Student: The target is a dinitrogenase iron-molybdenum cofactor biosynthesis domain-containing protein from Methanosarcinales.

Target sequence: MRVCIPSFKPGGLNAPVSEHFGHCEIFTLADIDGEKIKGAWPLSNEYEGEHSCEIPVQRILNEKVECMIVGGIGRGPMMGFQQLGIKVYGGASGTVEDTLNLFIEGALKPAGNENFCQGGCH

Starting minibinder: SLQHRMEVIEMYILLKEVLEGIKKAKEEHKKKYKKEIDGLEKDAEKTIKIYKKVEKDPEDKKLVEKFEKKARLVIALGFMLLGEIEND

Computed backbone of the complex, before any changes:
């Protein structure tokens, strides 16, 4: 299973997660095999900065990402990932590795209308 | 099948709605998103042209699959771009 987590530079397991999908510097990809993290690496955006996340989306698709794990996500991006068949999980926090361990443990819930419509949706 | 054909038509309707939203954003926003808006508008219009071919030959599975693949991407990027603009 390949997952993607919005993160701060330089990315990777020790990078802090970015709490908001729409304002992220970089993405960390990770391959998970059951209970093991097989690897993690940054997905850089050559035009990085505070611009649109559209360019990373095509790269995310090309990498065959199955799940996004986010802290917060707006309605637009949520609907976009749903349209692409990419599952979205909430509860990303701490480092990328912290979040991946929570995901492997089954402690993270799929993001849904409930998570999206509560205060702090974004 | 009839169900699949209905799904393709619904995707076309959603694609047109996304294009309408992109055109409104183009009129209302400063140059900050100009490149993304122009690129997505172009891709949406190209995808609509593909749908017009699907209408004429709906049994062409390759053409339908081409439309569906392109439409899903344009719709997803449209949702993301328009959502980002609204939050900025």

Tutor: All structures and binding effects here are computed by a model, not measured.

Student: What happens with Phe79→Ile and Met80→Phe in the binder's third helix?

Tutor: The pair is predicted to weaken binding. Originally, Phe79 lies against the target's Gly76, Met79 and Gly80, while Met80 meets its Val57, Pro77, Gly80 and Phe81. The variant has no reliable pose, so the new contacts are unknown, and either mutation could be responsible.

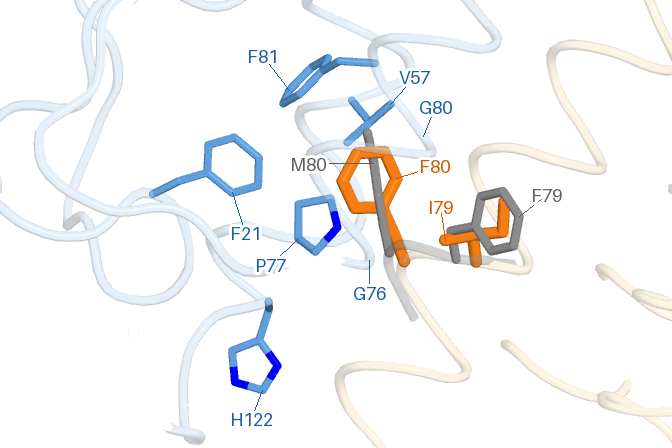
Met80→Phe and Phe79→Ile near the target's Val57, Gly76, Pro77 and Phe81, with old side chains gray, new ones orange and target residues blue. Dashes in these pictures mark polar contacts in a single prediction; the description keeps to bonds found in a majority of the models.

Student: And Arg72→Lys, Ala76→Gly and Leu81→Ile, in the same helix?

Tutor: Predicted affinity is much lower, and the binder cannot be placed confidently. Ala76 had fitted against the target's Gly80, Gln83 and Leu84, whereas Arg72 only grazed the target and Leu81 made no lasting contact. Glycine removes a methyl group and tends to loosen helices, making it a plausible but unproven cause.

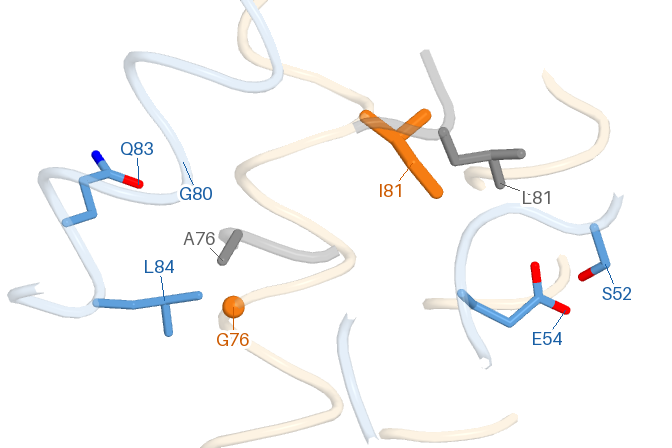
Ala76→Gly and Leu81→Ile with the target's Glu54, Gly80, Gln83 and Leu84.

Student: What about Leu40→Val with Phe79→Tyr?

Tutor: This variant is predicted to bind more weakly, with an uncertain pose. Tyrosine adds a hydroxyl to an interface ring. Leu40, in the second helix, has no steady target contact, so any effect of shortening it may act through the binder's fold.

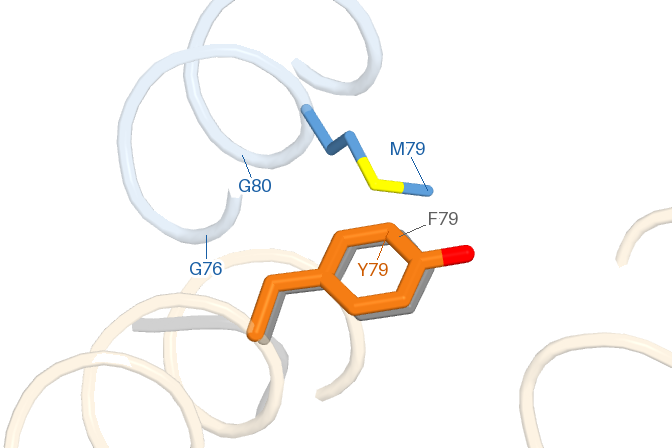
Phe79→Tyr beside the target's Gly76, Met79 and Gly80.

Student: Suppose Phe79→Tyr comes with Leu77→Arg instead.

Tutor: Predicted affinity is about unchanged, so the starting design remains the running best. Leu77 touched the target's Glu54 and Val57; arginine gives up Val57 but forms a salt bridge with Glu54. Tyr79 keeps the target's Met79 and Gly80 while losing Gly76. Elsewhere, the binder's Leu73 gains contact with Gln58, and its Glu84 with Cys53. Gains and losses may cancel.

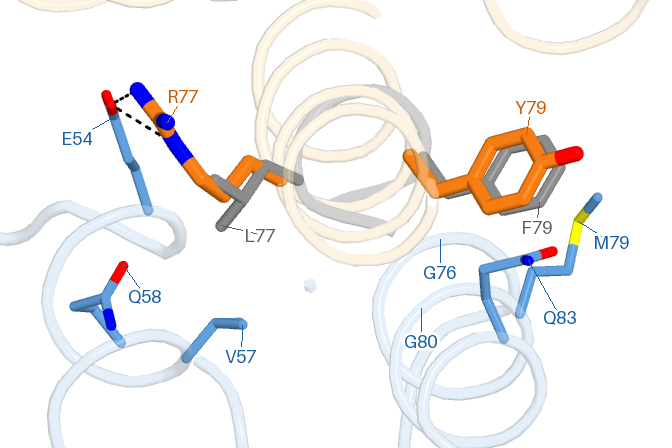
Phe79→Tyr and Leu77→Arg with the target's Glu54, Val57, Met79 and Gly80.

Student: How do Leu73→Arg and Ile75→Tyr fare?

Tutor: They are predicted to destabilize the complex greatly. Leu73 had brushed the target's Gln58, Leu61 and Leu84, and Ile75 rested on its Gln83. A charge beside those leucines or a bulky ring might fit poorly, but no dependable pose emerges to show it.

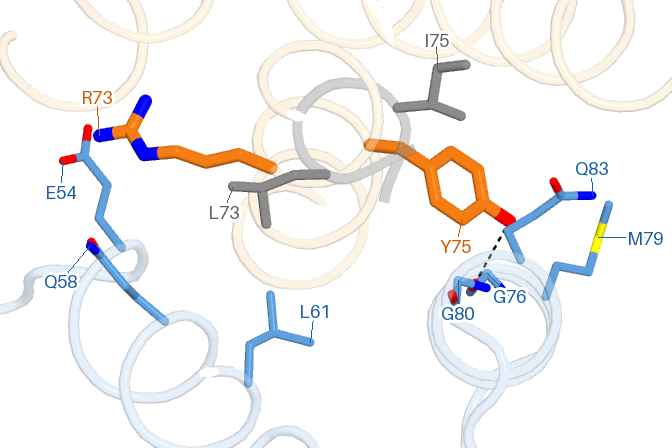
Ile75→Tyr and Leu73→Arg near the target's Gln58, Leu61 and Gln83.

Student: And Glu36→Ala with Phe79→Leu?

Tutor: Predicted affinity is lower, again without a settled pose. Alanine removes most of a second-helix side chain that touched the target's Ser52, and leucine replaces the flat ring at 79. Either loss could matter.

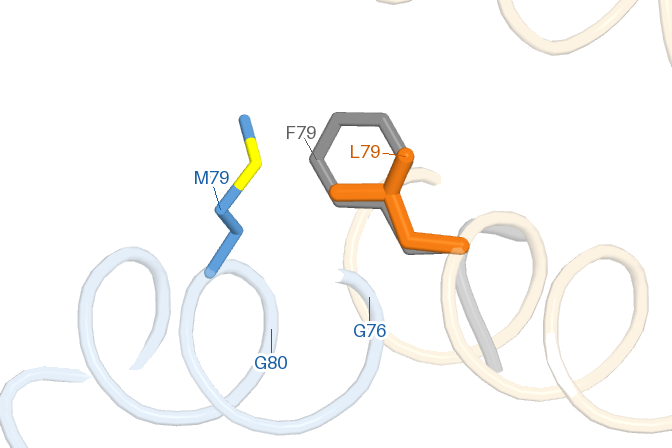
Phe79→Leu beside the target's Gly76, Met79 and Gly80.

Student: What does Gly83→Trp do?

Tutor: It is predicted to strengthen binding greatly, and this variant becomes the running best. Glycine, in the third helix, scarcely reached the target's Gly76. Tryptophan spreads across Gly74, Arg75, Gly76 and Pro77, and the binder's Glu84 gains contact with His122. The target's glycines leave its backbone exposed, which probably suits a broad, flat ring.

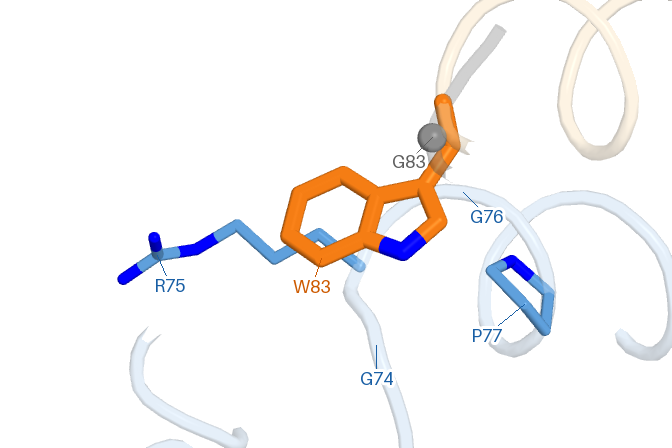
Gly83→Trp against the target's Gly74, Arg75, Gly76 and Pro77.

Student: From there, what about Phe79→Asn, Met80→His and Glu84→Asn?

Tutor: The variant is predicted to bind far more weakly, and its placement is unreliable. The hydrophobic residues covering the target's helix around Gly80 both turn polar, and the glutamate that hydrogen-bonded to the target's His122 is replaced. Lost nonpolar packing is a likely explanation, though the effects cannot be separated.

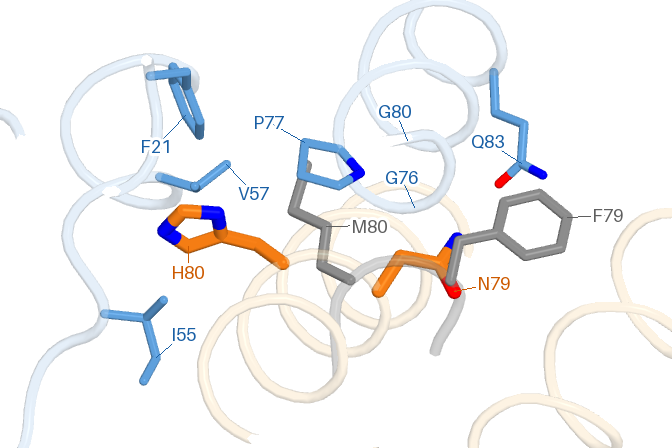
Met80→His and Phe79→Asn near the target's Val57, Gly76, Pro77 and Gly80.

Student: And Leu19→Tyr, Ile75→Lys and Trp83→Asp?

Tutor: Predicted affinity drops sharply, with no trustworthy pose. Aspartate is small and charged, so it presumably cannot cover the target's Gly74 to Pro77 as tryptophan did. However, lysine also replaces the isoleucine touching the target's Gln83, and Leu19, a first-helix residue without target contacts, could affect the fold.

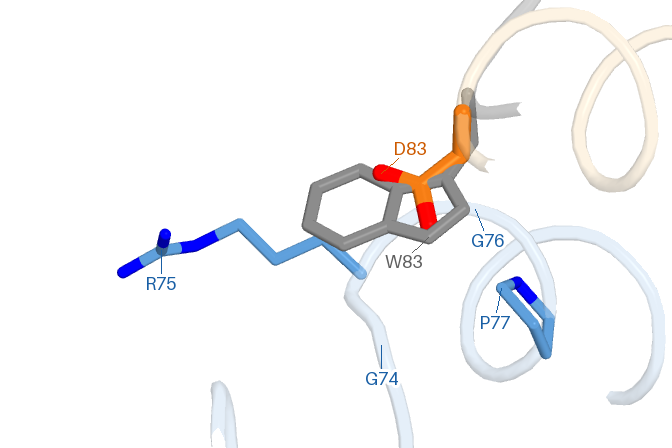
Trp83→Asp beside the target's Gly74, Arg75, Gly76 and Pro77.

Student: What comes of Lys69→Glu, Phe79→Tyr and Met80→Phe?

Tutor: Together they are predicted to stabilize the complex, and all are carried into the running best. Phe80 keeps methionine's contacts and also reaches the target's Phe21. Tyr79 covers the same residues as phenylalanine, position 69 stays clear of the target, and the binder's Glu84 loses its packing against His122. Fuller filling of the hydrophobic pocket may explain the gain, but no mutation is isolated. Met80→Phe appeared in a weaker variant earlier, so its companions evidently matter.

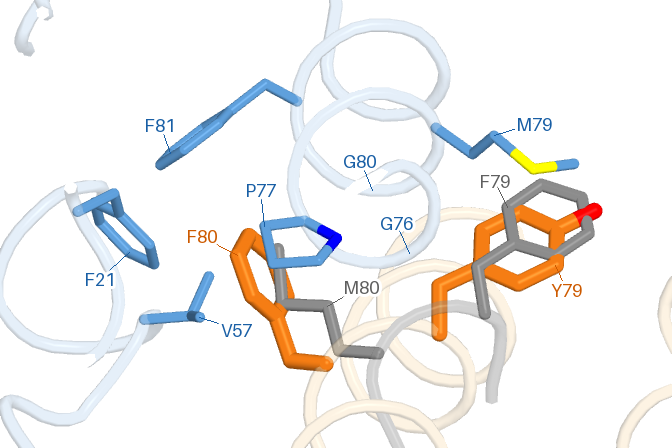
Met80→Phe and Phe79→Tyr with the target's Phe21, Val57, Pro77, Met79 and Phe81.

Student: What about His4→Arg with Leu81→Phe?

Tutor: They are predicted to weaken binding. Neither position, in the first and third helices respectively, holds a target contact before or after, so contacts do not explain it.

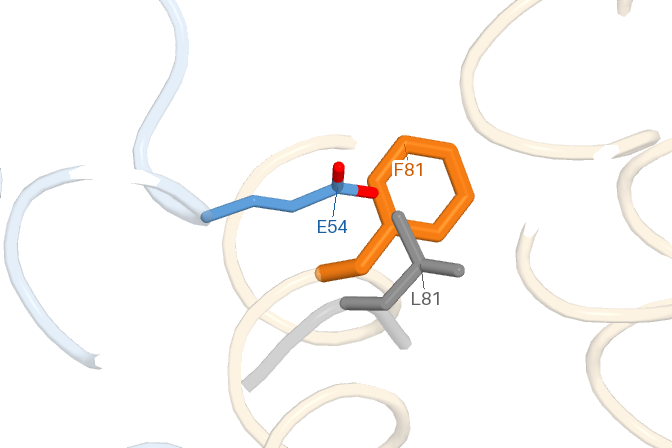
Leu81→Phe with the target's Glu54.

Student: And Leu81→Phe with Glu10→Gln, in the first helix?

Tutor: Predicted affinity is much lower, even though the binder's Asn87 gains contact with the target's His122. Neither mutated residue engages the target. Since both Phe81 variants lose ground, the larger ring may disturb the binder's own packing.

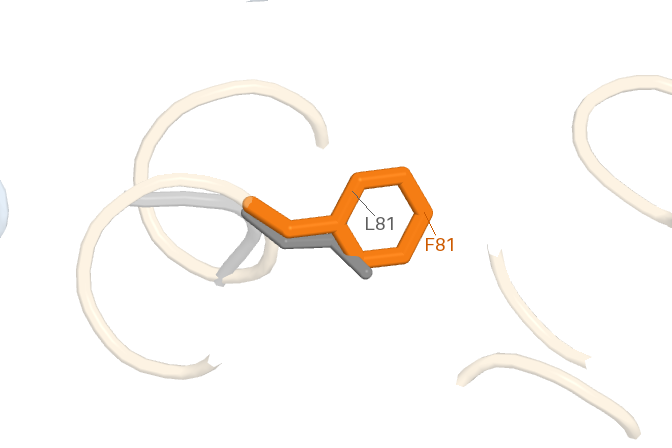
Leu81→Phe, with no target residue close enough to draw.

Student: What does Ile85→Val do?

Tutor: It leaves predicted binding essentially unchanged and is not kept. Neither side chain at this third-helix position steadily touches the target. The binder's Ala76 picks up contact with the target's Gln83, without apparent benefit.

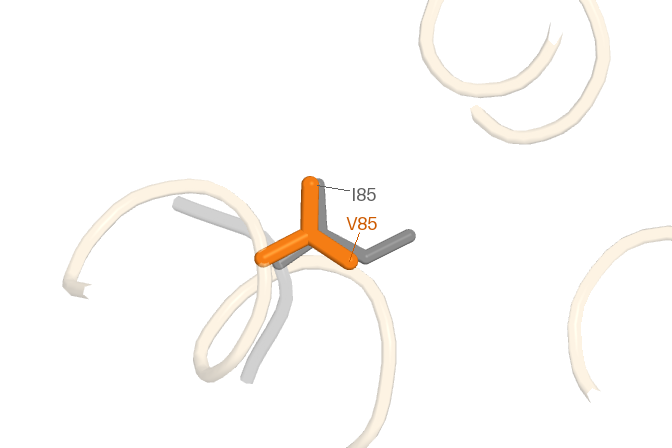
Ile85→Val, with no target residue nearby.

Student: How about Tyr79→Met and Glu84→Asp?

Tutor: This pair is predicted to destabilize the complex. Methionine meets the same target residues as tyrosine, and aspartate, like glutamate, only skims the target's Glu54. A flexible chain may cover the target's Gly76 and Gly80 less well than a ring, or aspartate may weaken the helix; the contacts do not decide it.

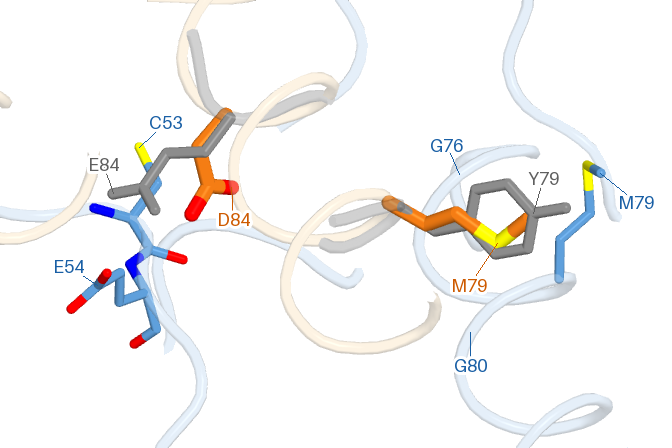
Tyr79→Met and Glu84→Asp near the target's Glu54, Gly76, Met79 and Gly80.

Student: And Phe80→Gln?

Tutor: That mutation alone is predicted to weaken binding severely. Glutamine keeps the target's Val57 and Pro77 and reaches Ile55 and Pro56, but loses Phe21, Gly80 and Phe81. A polar amide is probably a poor substitute for an aromatic ring in such a nonpolar pocket.

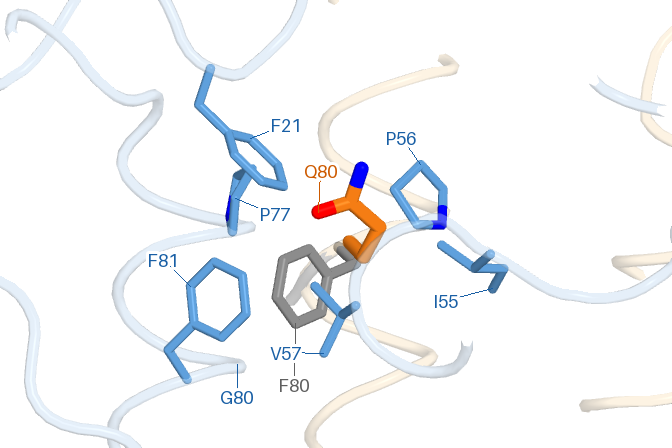
Phe80→Gln among the target's Phe21, Ile55, Pro56, Val57, Pro77 and Phe81.

Student: What happens with Glu10→Gln and Tyr12→Lys?

Tutor: Predicted affinity hardly moves, so the running best stands. Both first-helix positions remain out of contact with the target. Gln10 is tolerated here, which adds to the suspicion that Phe81 caused the earlier drop.

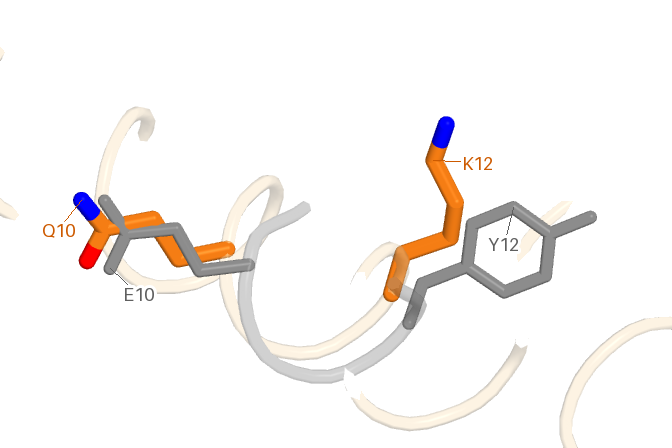
Glu10→Gln and Tyr12→Lys, with no target residue within drawing range.

Student: And Ile13→Thr with Ile37→Ala?

Tutor: This variant is predicted to bind more tightly and becomes the running best. Neither position, in the first and second helices respectively, contacts the target before or after. Yet the binder's Glu36 now hydrogen-bonds to the backbone of the target's Cys53 and Glu54, and Trp83 to that of Cys121. The smaller side chains may let the helices settle differently, though neither can be credited alone.

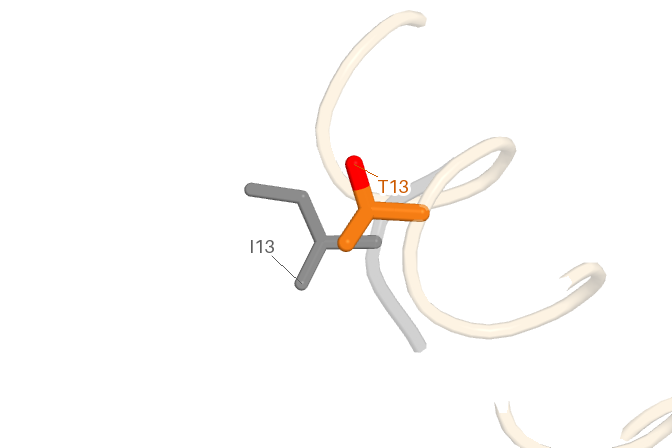
Ile13→Thr, with no target residue close by.

Student: Which design is best overall?

Tutor: That last variant, combining Ile13→Thr, Ile37→Ala, Lys69→Glu, Phe79→Tyr, Met80→Phe and Gly83→Trp. Its interface is modelled confidently, and its predicted affinity is far higher than the starting design's.

Final sequence: SLQHRMEVIEMYTLLKEVLEGIKKAKEEHKKKYKKEADGLEKDAEKTIKIYKKVEKDPEDKKLVEKFEEKARLVIALGYFLLWEIEND

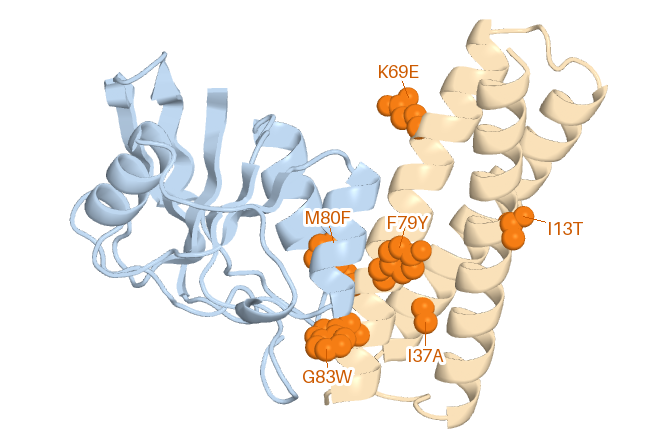
The final complex, with the target pale blue, the binder pale orange and side chains that differ from the start as orange spheres.

Student: So what does this target want from a binder?

Tutor: The predictions favor an aromatic face on the third helix. The clearest evidence supports tryptophan at 83, across the target's Gly74 to Pro77, and phenylalanine at 80, in the pocket lined by its Phe21, Val57, Pro77 and Phe81. Position 79 appears to suit phenylalanine or tyrosine. Beside these, the best design retains Ile75, small Ala76 and Leu77.

Polar groups complete the modelled rim: the binder's Glu36 hydrogen-bonds to the target's Cys53 and Glu54 backbone, and its Glu84 to His23 and His51.

The predictions argue against glutamine at 80 and glycine at 83. More tentatively, because these came with other mutations, they disfavor nonaromatic residues at 79, histidine at 80, aspartate at 83, glycine at 76 and phenylalanine at 81.